# Mutating a minibinder against a DUF2190 family protein

The target is a DUF2190 family protein from Micromonosporaceae.

Target sequence: MAKNTVIMWTKSRAMAFTDPAIPQSGDPGRTGQIPAVALTNEDSNGLVTGAEDGTFNLSVKGVDGSGNQAVADGDILYYVDADTPKLSKKTTGVRFGYARAAVSSGATTVIPVEVGY

Starting binder sequence: SLMGVISVSREFVEAVESGQASEAEIDEKADEIARLIVEMKLAGEYPLLSESDKSYLRNGLQAQHDGDYEAAAEHLRRFLAAH

Co-folded model of the target and the binder:
Amino acid sequence: MAKNTVIMWTKSRAMAFTDPAIPQSGDPGRTGQIPAVALTNEDSNGLVTGAEDGTFNLSVKGVDGSGNQAVADGDILYYVDADTPKLSKKTTGVRFGYARAAVSSGATTVIPVEVGY
Amino acid sequence: SLMGVISVSREFVEAVESGQASEAEIDEKADEIARLIVEMKLAGEYPLLSESDKSYLRNGLQAQHDGDYEAAAEHLRRFLAAH
């Protein structure tokens, strides 16, 4: 079980992530347009067990496509491959899920994130 | 494909050993290797690699991520020697 779990998933499967390339347990990721959180490190076949729902503590940055932007509970989060952290309000990313707590404008904060939509 | 991973790995090693490539150029080649490995995973081709090949590629990319380009090149050289 990923140590950052807040609300347990109900839907998981073996998957390879498009990003990140080498996922570790607890990491957010995606397979194409499908968001997930890795529950495991990669097995010998390059697959993780990915949760496609549930709520996990994940790092989120208070930015959007125009600059610093606070995140509110219930805001849509997007996954941007090139960013660290990956999750923010930048709509150029792959839709990931929902923030379940606030992030101050420009800040990076670990918050509960609901995976999927 | 494996052939793509081999080709870009060779380019990476040559870039590091030349001393002429910028860090940005070397990092771009590592990003390409990672992308090709992901493509192999998505296509179901990654399990066909030997465990040593997987280890060389993984350790090479990790070393590059850590900024140790000489170590990264050595791991990829070992991968290339198997091919």

All structures here, and all gains, losses and neutral effects, are computational estimates rather than measurements.

## The binder's loop and flanking helices

Problem 1. In the starting binder, A34 on helix 2 grazes target A21. In the following loop, Y46 rests against target N45 and G46, and P47 against N45. What do A34Y, Y46H and P47L do together?

Solution. The mutant is less likely to bind, by the model, and cannot be placed reliably on the target. Histidine may cover the target's loop less well than tyrosine, though any of the mutations could be responsible. The start remains the best design so far, and only mutations that improve on the best are carried forward.

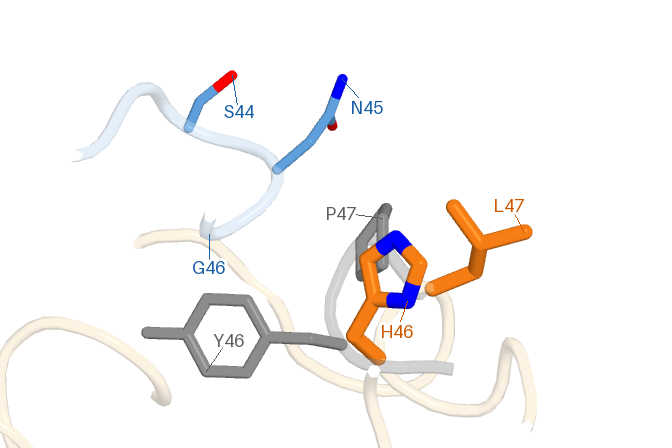
Y46H and P47L are overlaid on the earlier pose near target S44, N45 and G46, with old side chains gray, new ones orange and target residues blue. In every panel, a dashed line is a polar contact in that particular model; the description keeps to bonds found in a majority of the models.

Problem 2. Binder P47 touches target N45, and L61 on helix 3 lies against target I22. What follows from P47R with L61A?

Solution. The pair is expected to enhance affinity, giving a new best design so far. R47 keeps the N45 contact, A61 only brushes I22, and binder K54 gains a hydrogen bond to N45. Replacing rigid proline may let the loop settle against this polar patch, but neither mutation is tested alone.

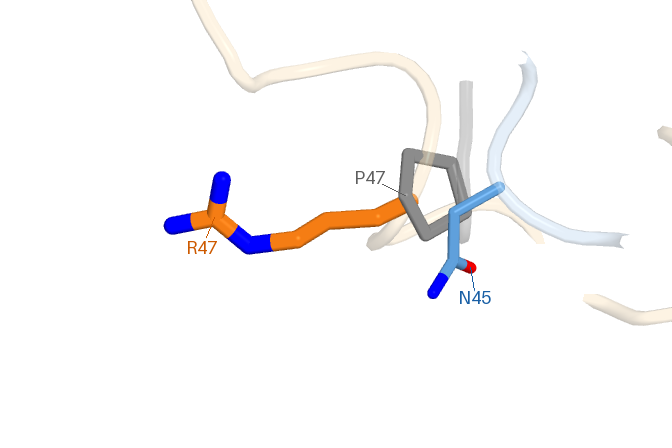
P47R is shown beside target N45.

Problem 3. Binder Y46 covers target N45 and G46, while K54 on helix 3 hydrogen-bonds to N45. How does a mutant with Y46E and K54L fare?

Solution. By the model, it is far less likely to bind, and its placement is uncertain. Leucine's side chain cannot hydrogen-bond, and glutamate trades an aromatic surface for a negative charge that target E42 may repel.

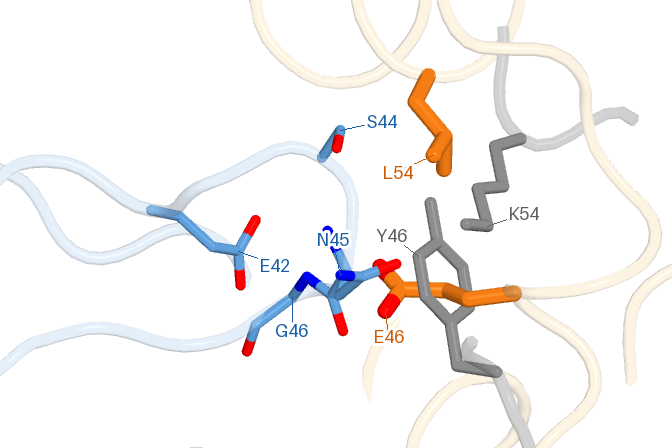
Y46E and K54L are shown with target E42, S44, N45 and G46.

Problem 4. Binder A34 lightly touches target A21, and both R47 and K54 contact target N45. What is the effect of A34Q, R47N and K54D?

Solution. They are expected to reduce affinity sharply, and no dependable pose emerges. Two long, positive side chains become short, one of them acidic, which probably suits the region around target E42 poorly.

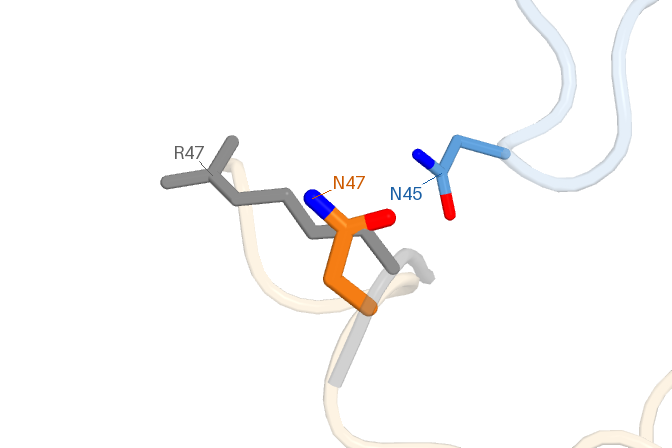
R47N is overlaid on the earlier pose beside target N45.

## Helix 2 and its neighbours

Problem 5. Binder L42 on helix 2 sits against target A16, and Y46 against target N45 and G46. What happens with L42S and Y46Q?

Solution. The model finds this mutant much less likely to bind and cannot settle on its position. Glutamine lacks a flat ring to lay over the target's glycine, a plausible cost that cannot be separated from the serine's effect.

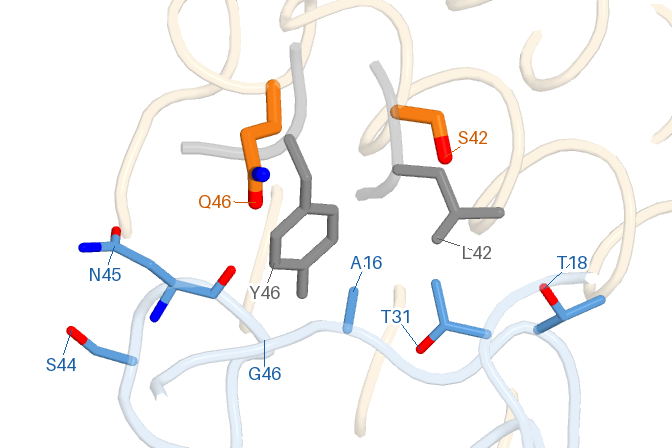
Y46Q and L42S are overlaid on the earlier pose near target A16, N45 and G46.

Problem 6. Binder L42 contacts target A16, R47 contacts target N45, and A61 skims target I22. How do L42I, R47S and A61Y compare with the best design so far?

Solution. Reduced affinity is expected, with no trustworthy arrangement of the two chains. Serine has little of arginine's reach, tyrosine may crowd I22, and isoleucine is less favorable in a helix than leucine.

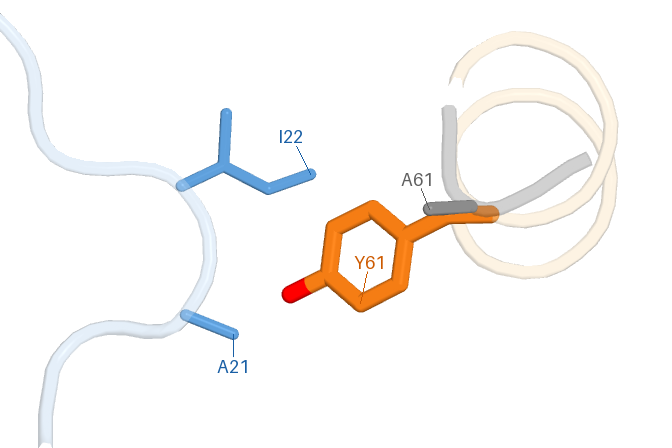
A61Y is overlaid on the earlier pose near target A21 and I22.

Problem 7. Binder A34 grazes target A21, V38 nestles against target T18 and A21, and R47 meets target N45. What do A34N, V38G and R47D do?

Solution. This mutant is far less likely to bind, by the model, which leaves its pose unresolved. Glycine removes valine's nonpolar surface and may loosen helix 2, while aspartate reverses the loop residue's charge.

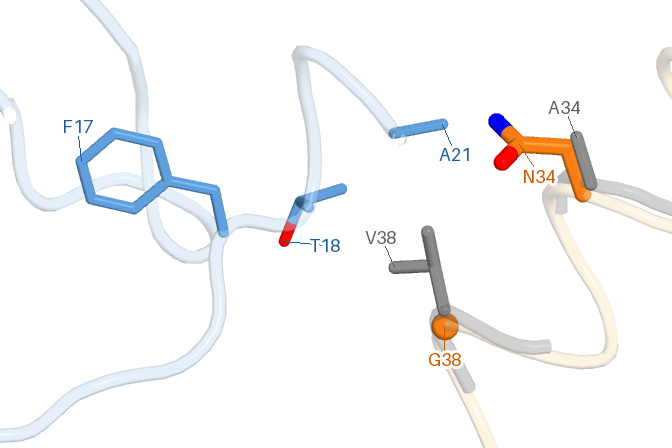
A34N and V38G are overlaid on the earlier pose near target F17, T18 and A21.

Problem 8. Binder K41 on helix 2 forms a salt bridge with target E42, hydrogen-bonds to the backbone of target A21 and touches target G46. Binder Y46 lies on target N45 and G46. What comes of K41N with Y46N?

Solution. A large reduction in affinity is expected, and the complex is poorly defined. Short, neutral asparagine can replace neither the salt bridge nor the ring, so both mutations may contribute.

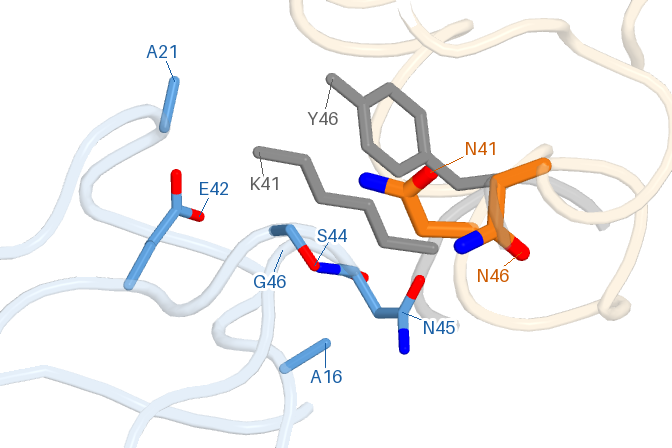
K41N and Y46N are overlaid on the earlier pose near target A21, E42, N45 and G46.

Problem 9. Binder L42 touches target A16, and E51 on helix 3 just reaches target S44. What about L42N with E51I?

Solution. Binding becomes much less likely, by the model, and no reliable pose is found. These modest contacts do not explain so large an effect, although asparagine's poor fit to helices might play a part.

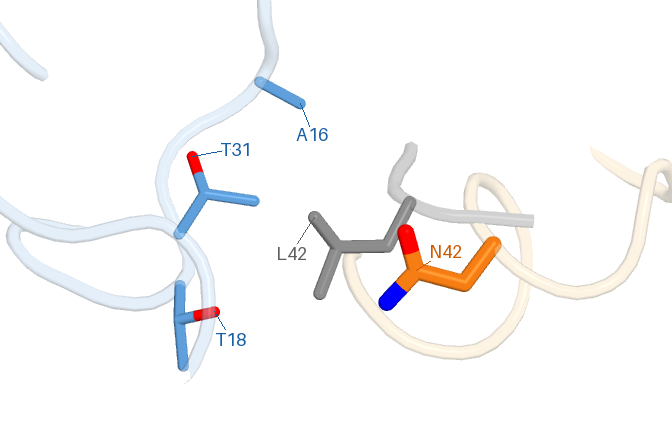
L42N is overlaid on the earlier pose near target A16, T18 and T31.

Problem 10. Binder V38 lies against target T18 and A21, E51 brushes target S44, and K54 hydrogen-bonds to target N45. What do V38S, E51H and K54E bring?

Solution. The combination is expected to reduce affinity greatly, leaving the binder without a clear placement. Serine offers less nonpolar packing than valine, and glutamate cannot donate a hydrogen bond as lysine does.

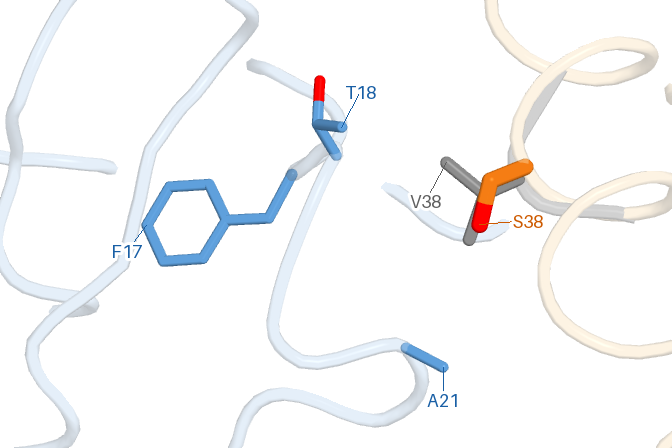
V38S is overlaid on the earlier pose near target F17, T18 and A21.

## Across helices 2 and 3

Problem 11. Binder K41 engages target A21, E42 and G46, whereas A43 on helix 2 and H65 on helix 3 make no consistent target contact. How do K41N, A43S and H65Q fare?

Solution. By the model, the mutant is far less likely to bind, and its pose is doubtful. K41N is the main suspect, since it alone removes established contacts, including the salt bridge.

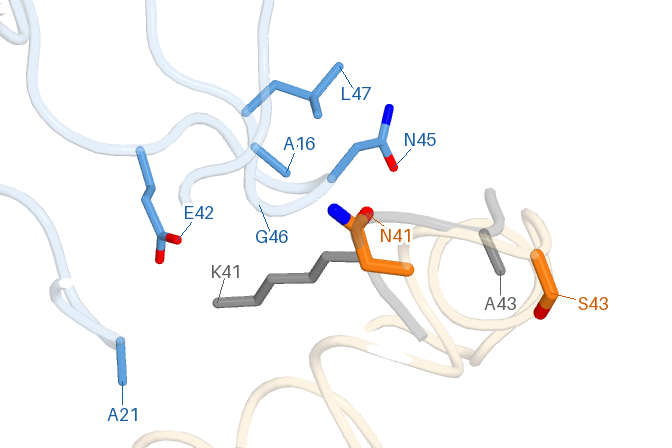
K41N and A43S are overlaid on the earlier pose near target A21, E42 and G46.

Problem 12. Binder L42 rests on target A16, A61 grazes target I22, and H65 has no lasting partner. What results from L42A, A61L and H65K?

Solution. These mutations are expected to enhance affinity greatly, and the mutant becomes the best design so far. The binder shifts its pose. K65 forms a salt bridge with target D19 and a hydrogen bond to the backbone of target D81, despite the like charge of target K86 nearby. Neither A42 nor the restored L61 touches the target consistently.

Elsewhere, binder I37 now meets target A21 and I22, and K41 adds a hydrogen bond to the backbone of target G46. Binder R47 stops packing against target N45, and K54 loses its bond to that residue. K65 plausibly supplies a second charged anchor, and the smaller A42 may permit the shift, but the three mutations share the credit.

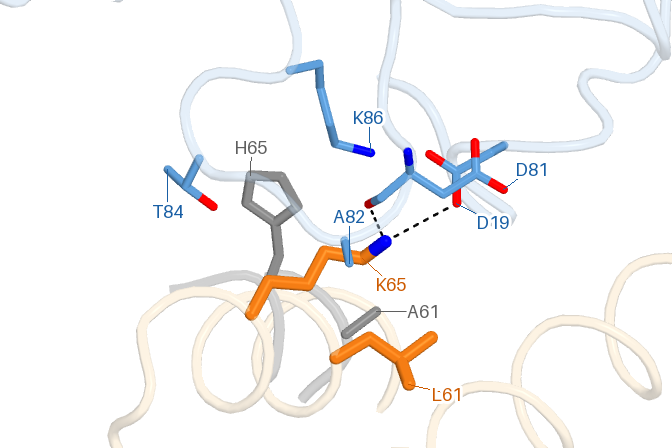
H65K and A61L are shown near target D19, D81 and K86, with the old binder overlaid on the new pose.

Problem 13. Binder K41 now bonds to target E42 and the backbones of A21 and G46. Binder Y46 hydrogen-bonds to target E42 and covers E42, N45 and G46. On helix 3, R58 lies against target I22 and Q24, hydrogen-bonding to the latter. What do K41R, Y46N and R58V do?

Solution. The mutant is much less likely to bind, by the model, and has no well-defined pose. Arginine preserves the charge at 41 but may not fit lysine's niche, while the other mutations shorten side chains that provide both packing and hydrogen bonds.

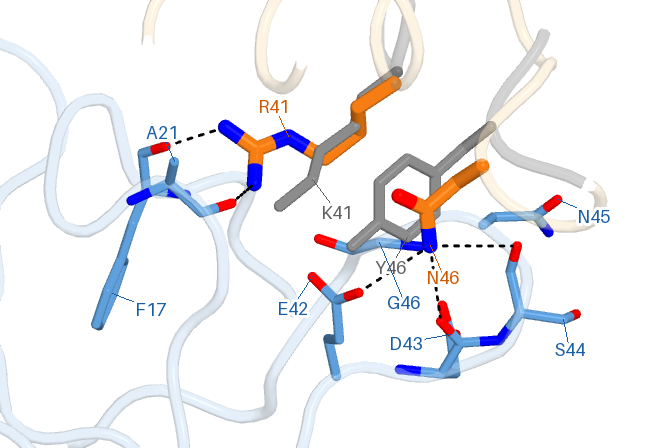
K41R and Y46N are shown with target A21, E42, N45 and G46.

Problem 14. Binder R58 contacts target I22 and Q24, and D66 on helix 3 hydrogen-bonds to target T84. What is the effect of R58E with D66Q?

Solution. Expected affinity falls steeply, and the model cannot position the binder with confidence. Glutamate lacks arginine's reach and hydrogen-bond donors, and the longer glutamine may be misaligned with T84.

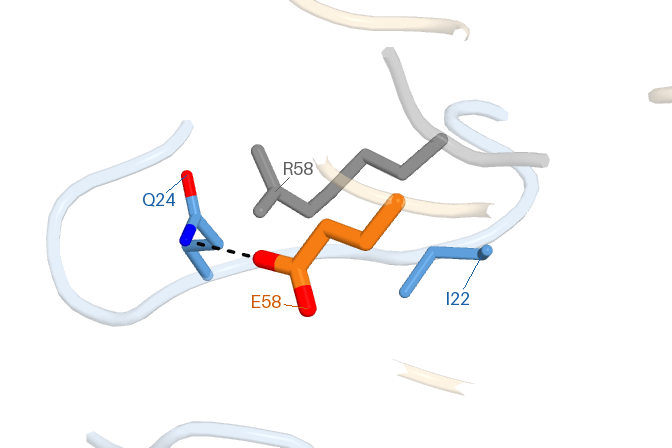
R58E is shown with target I22 and Q24.

Problem 15. Binder I37 on helix 2 sits against target A21 and I22. Binder R47 touches target S44 and hydrogen-bonds to S44 and N45, while K54 only skims target I22 and E42. How do I37F, R47P and K54E fare?

Solution. They make binding far less likely, by the model, with no dependable pose. Phenylalanine may be too bulky, proline cannot make arginine's side-chain bonds, and the new glutamate may be repelled by target E42.

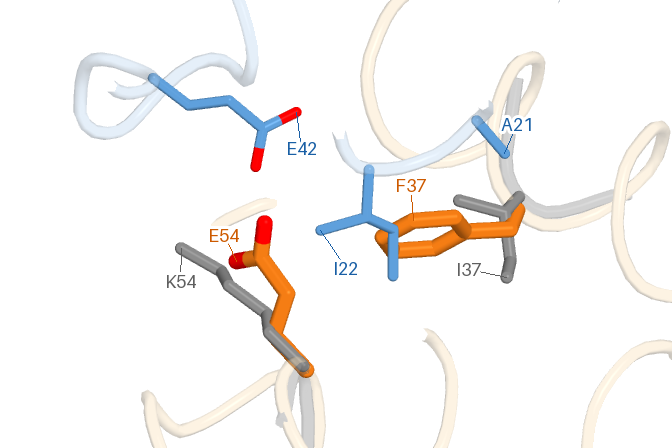
I37F and K54E are overlaid on the earlier pose near target A21, I22 and E42.

Problem 16. Binder A34 grazes target A21, and D66 hydrogen-bonds to target T84. What happens with A34I and D66N?

Solution. Expected affinity is essentially unchanged, so neither mutation is kept. I34 still only brushes A21, and N66 retains the T84 bond while adding one to the backbone of target A82. Binder Q62 gains hydrogen bonds to target K86 and the D81 backbone, and K65 packs against D81. However, binder I37 loses target A21 and I22, and V38 loses A21, so gains and losses may cancel.

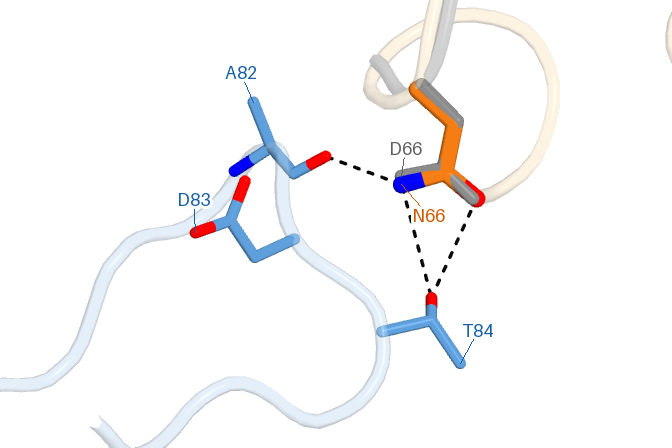
D66N is shown near target A82, D83 and T84, with the old binder overlaid on the new pose.

## The whole interface

The best design overall is mutant 12, which differs from the start by L42A, P47R and H65K. By the model, it is far more likely to bind than the start, and its interface is predicted with confidence.

Final binder sequence: SLMGVISVSREFVEAVESGQASEAEIDEKADEIARLIVEMKAAGEYRLLSESDKSYLRNGLQAQKDGDYEAAAEHLRRFLAAH

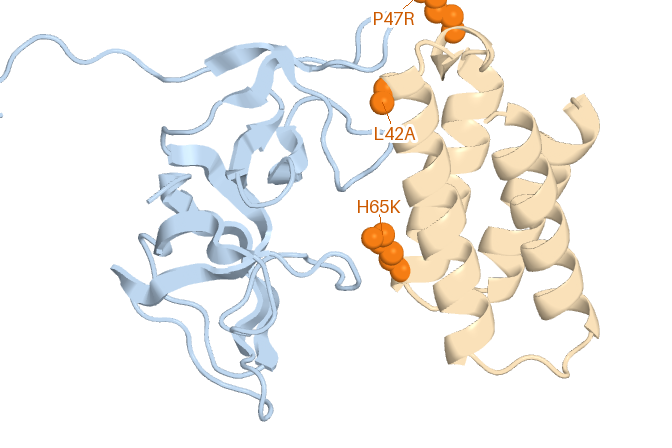
The final complex is shown with the target pale blue, the binder pale orange and side chains that differ from the start as orange spheres.

The target presents a surface of loops, and the predictions favor meeting its acidic residues with two lysines: binder K41 at target E42 and binder K65 at target D19, each also bonding to target backbone. They favor medium-sized nonpolar side chains at binder 37 and 38, against target T18, A21 and I22. In the binder's loop, tyrosine at 46 covers target E42, N45 and G46, and arginine at 47 reaches S44 and N45. On helix 3, R58 serves target I22 and Q24, while Q62 and a short polar residue at 66, aspartate or asparagine, bond near target T84. Alanine suffices at binder 42.

The predictions disfavor mutants that lose K41 or Y46, shrink V38, enlarge I37, or put acidic residues at binder 46, 47, 54 or 58. Every mutant combines several mutations, so these preferences for individual positions remain inferences.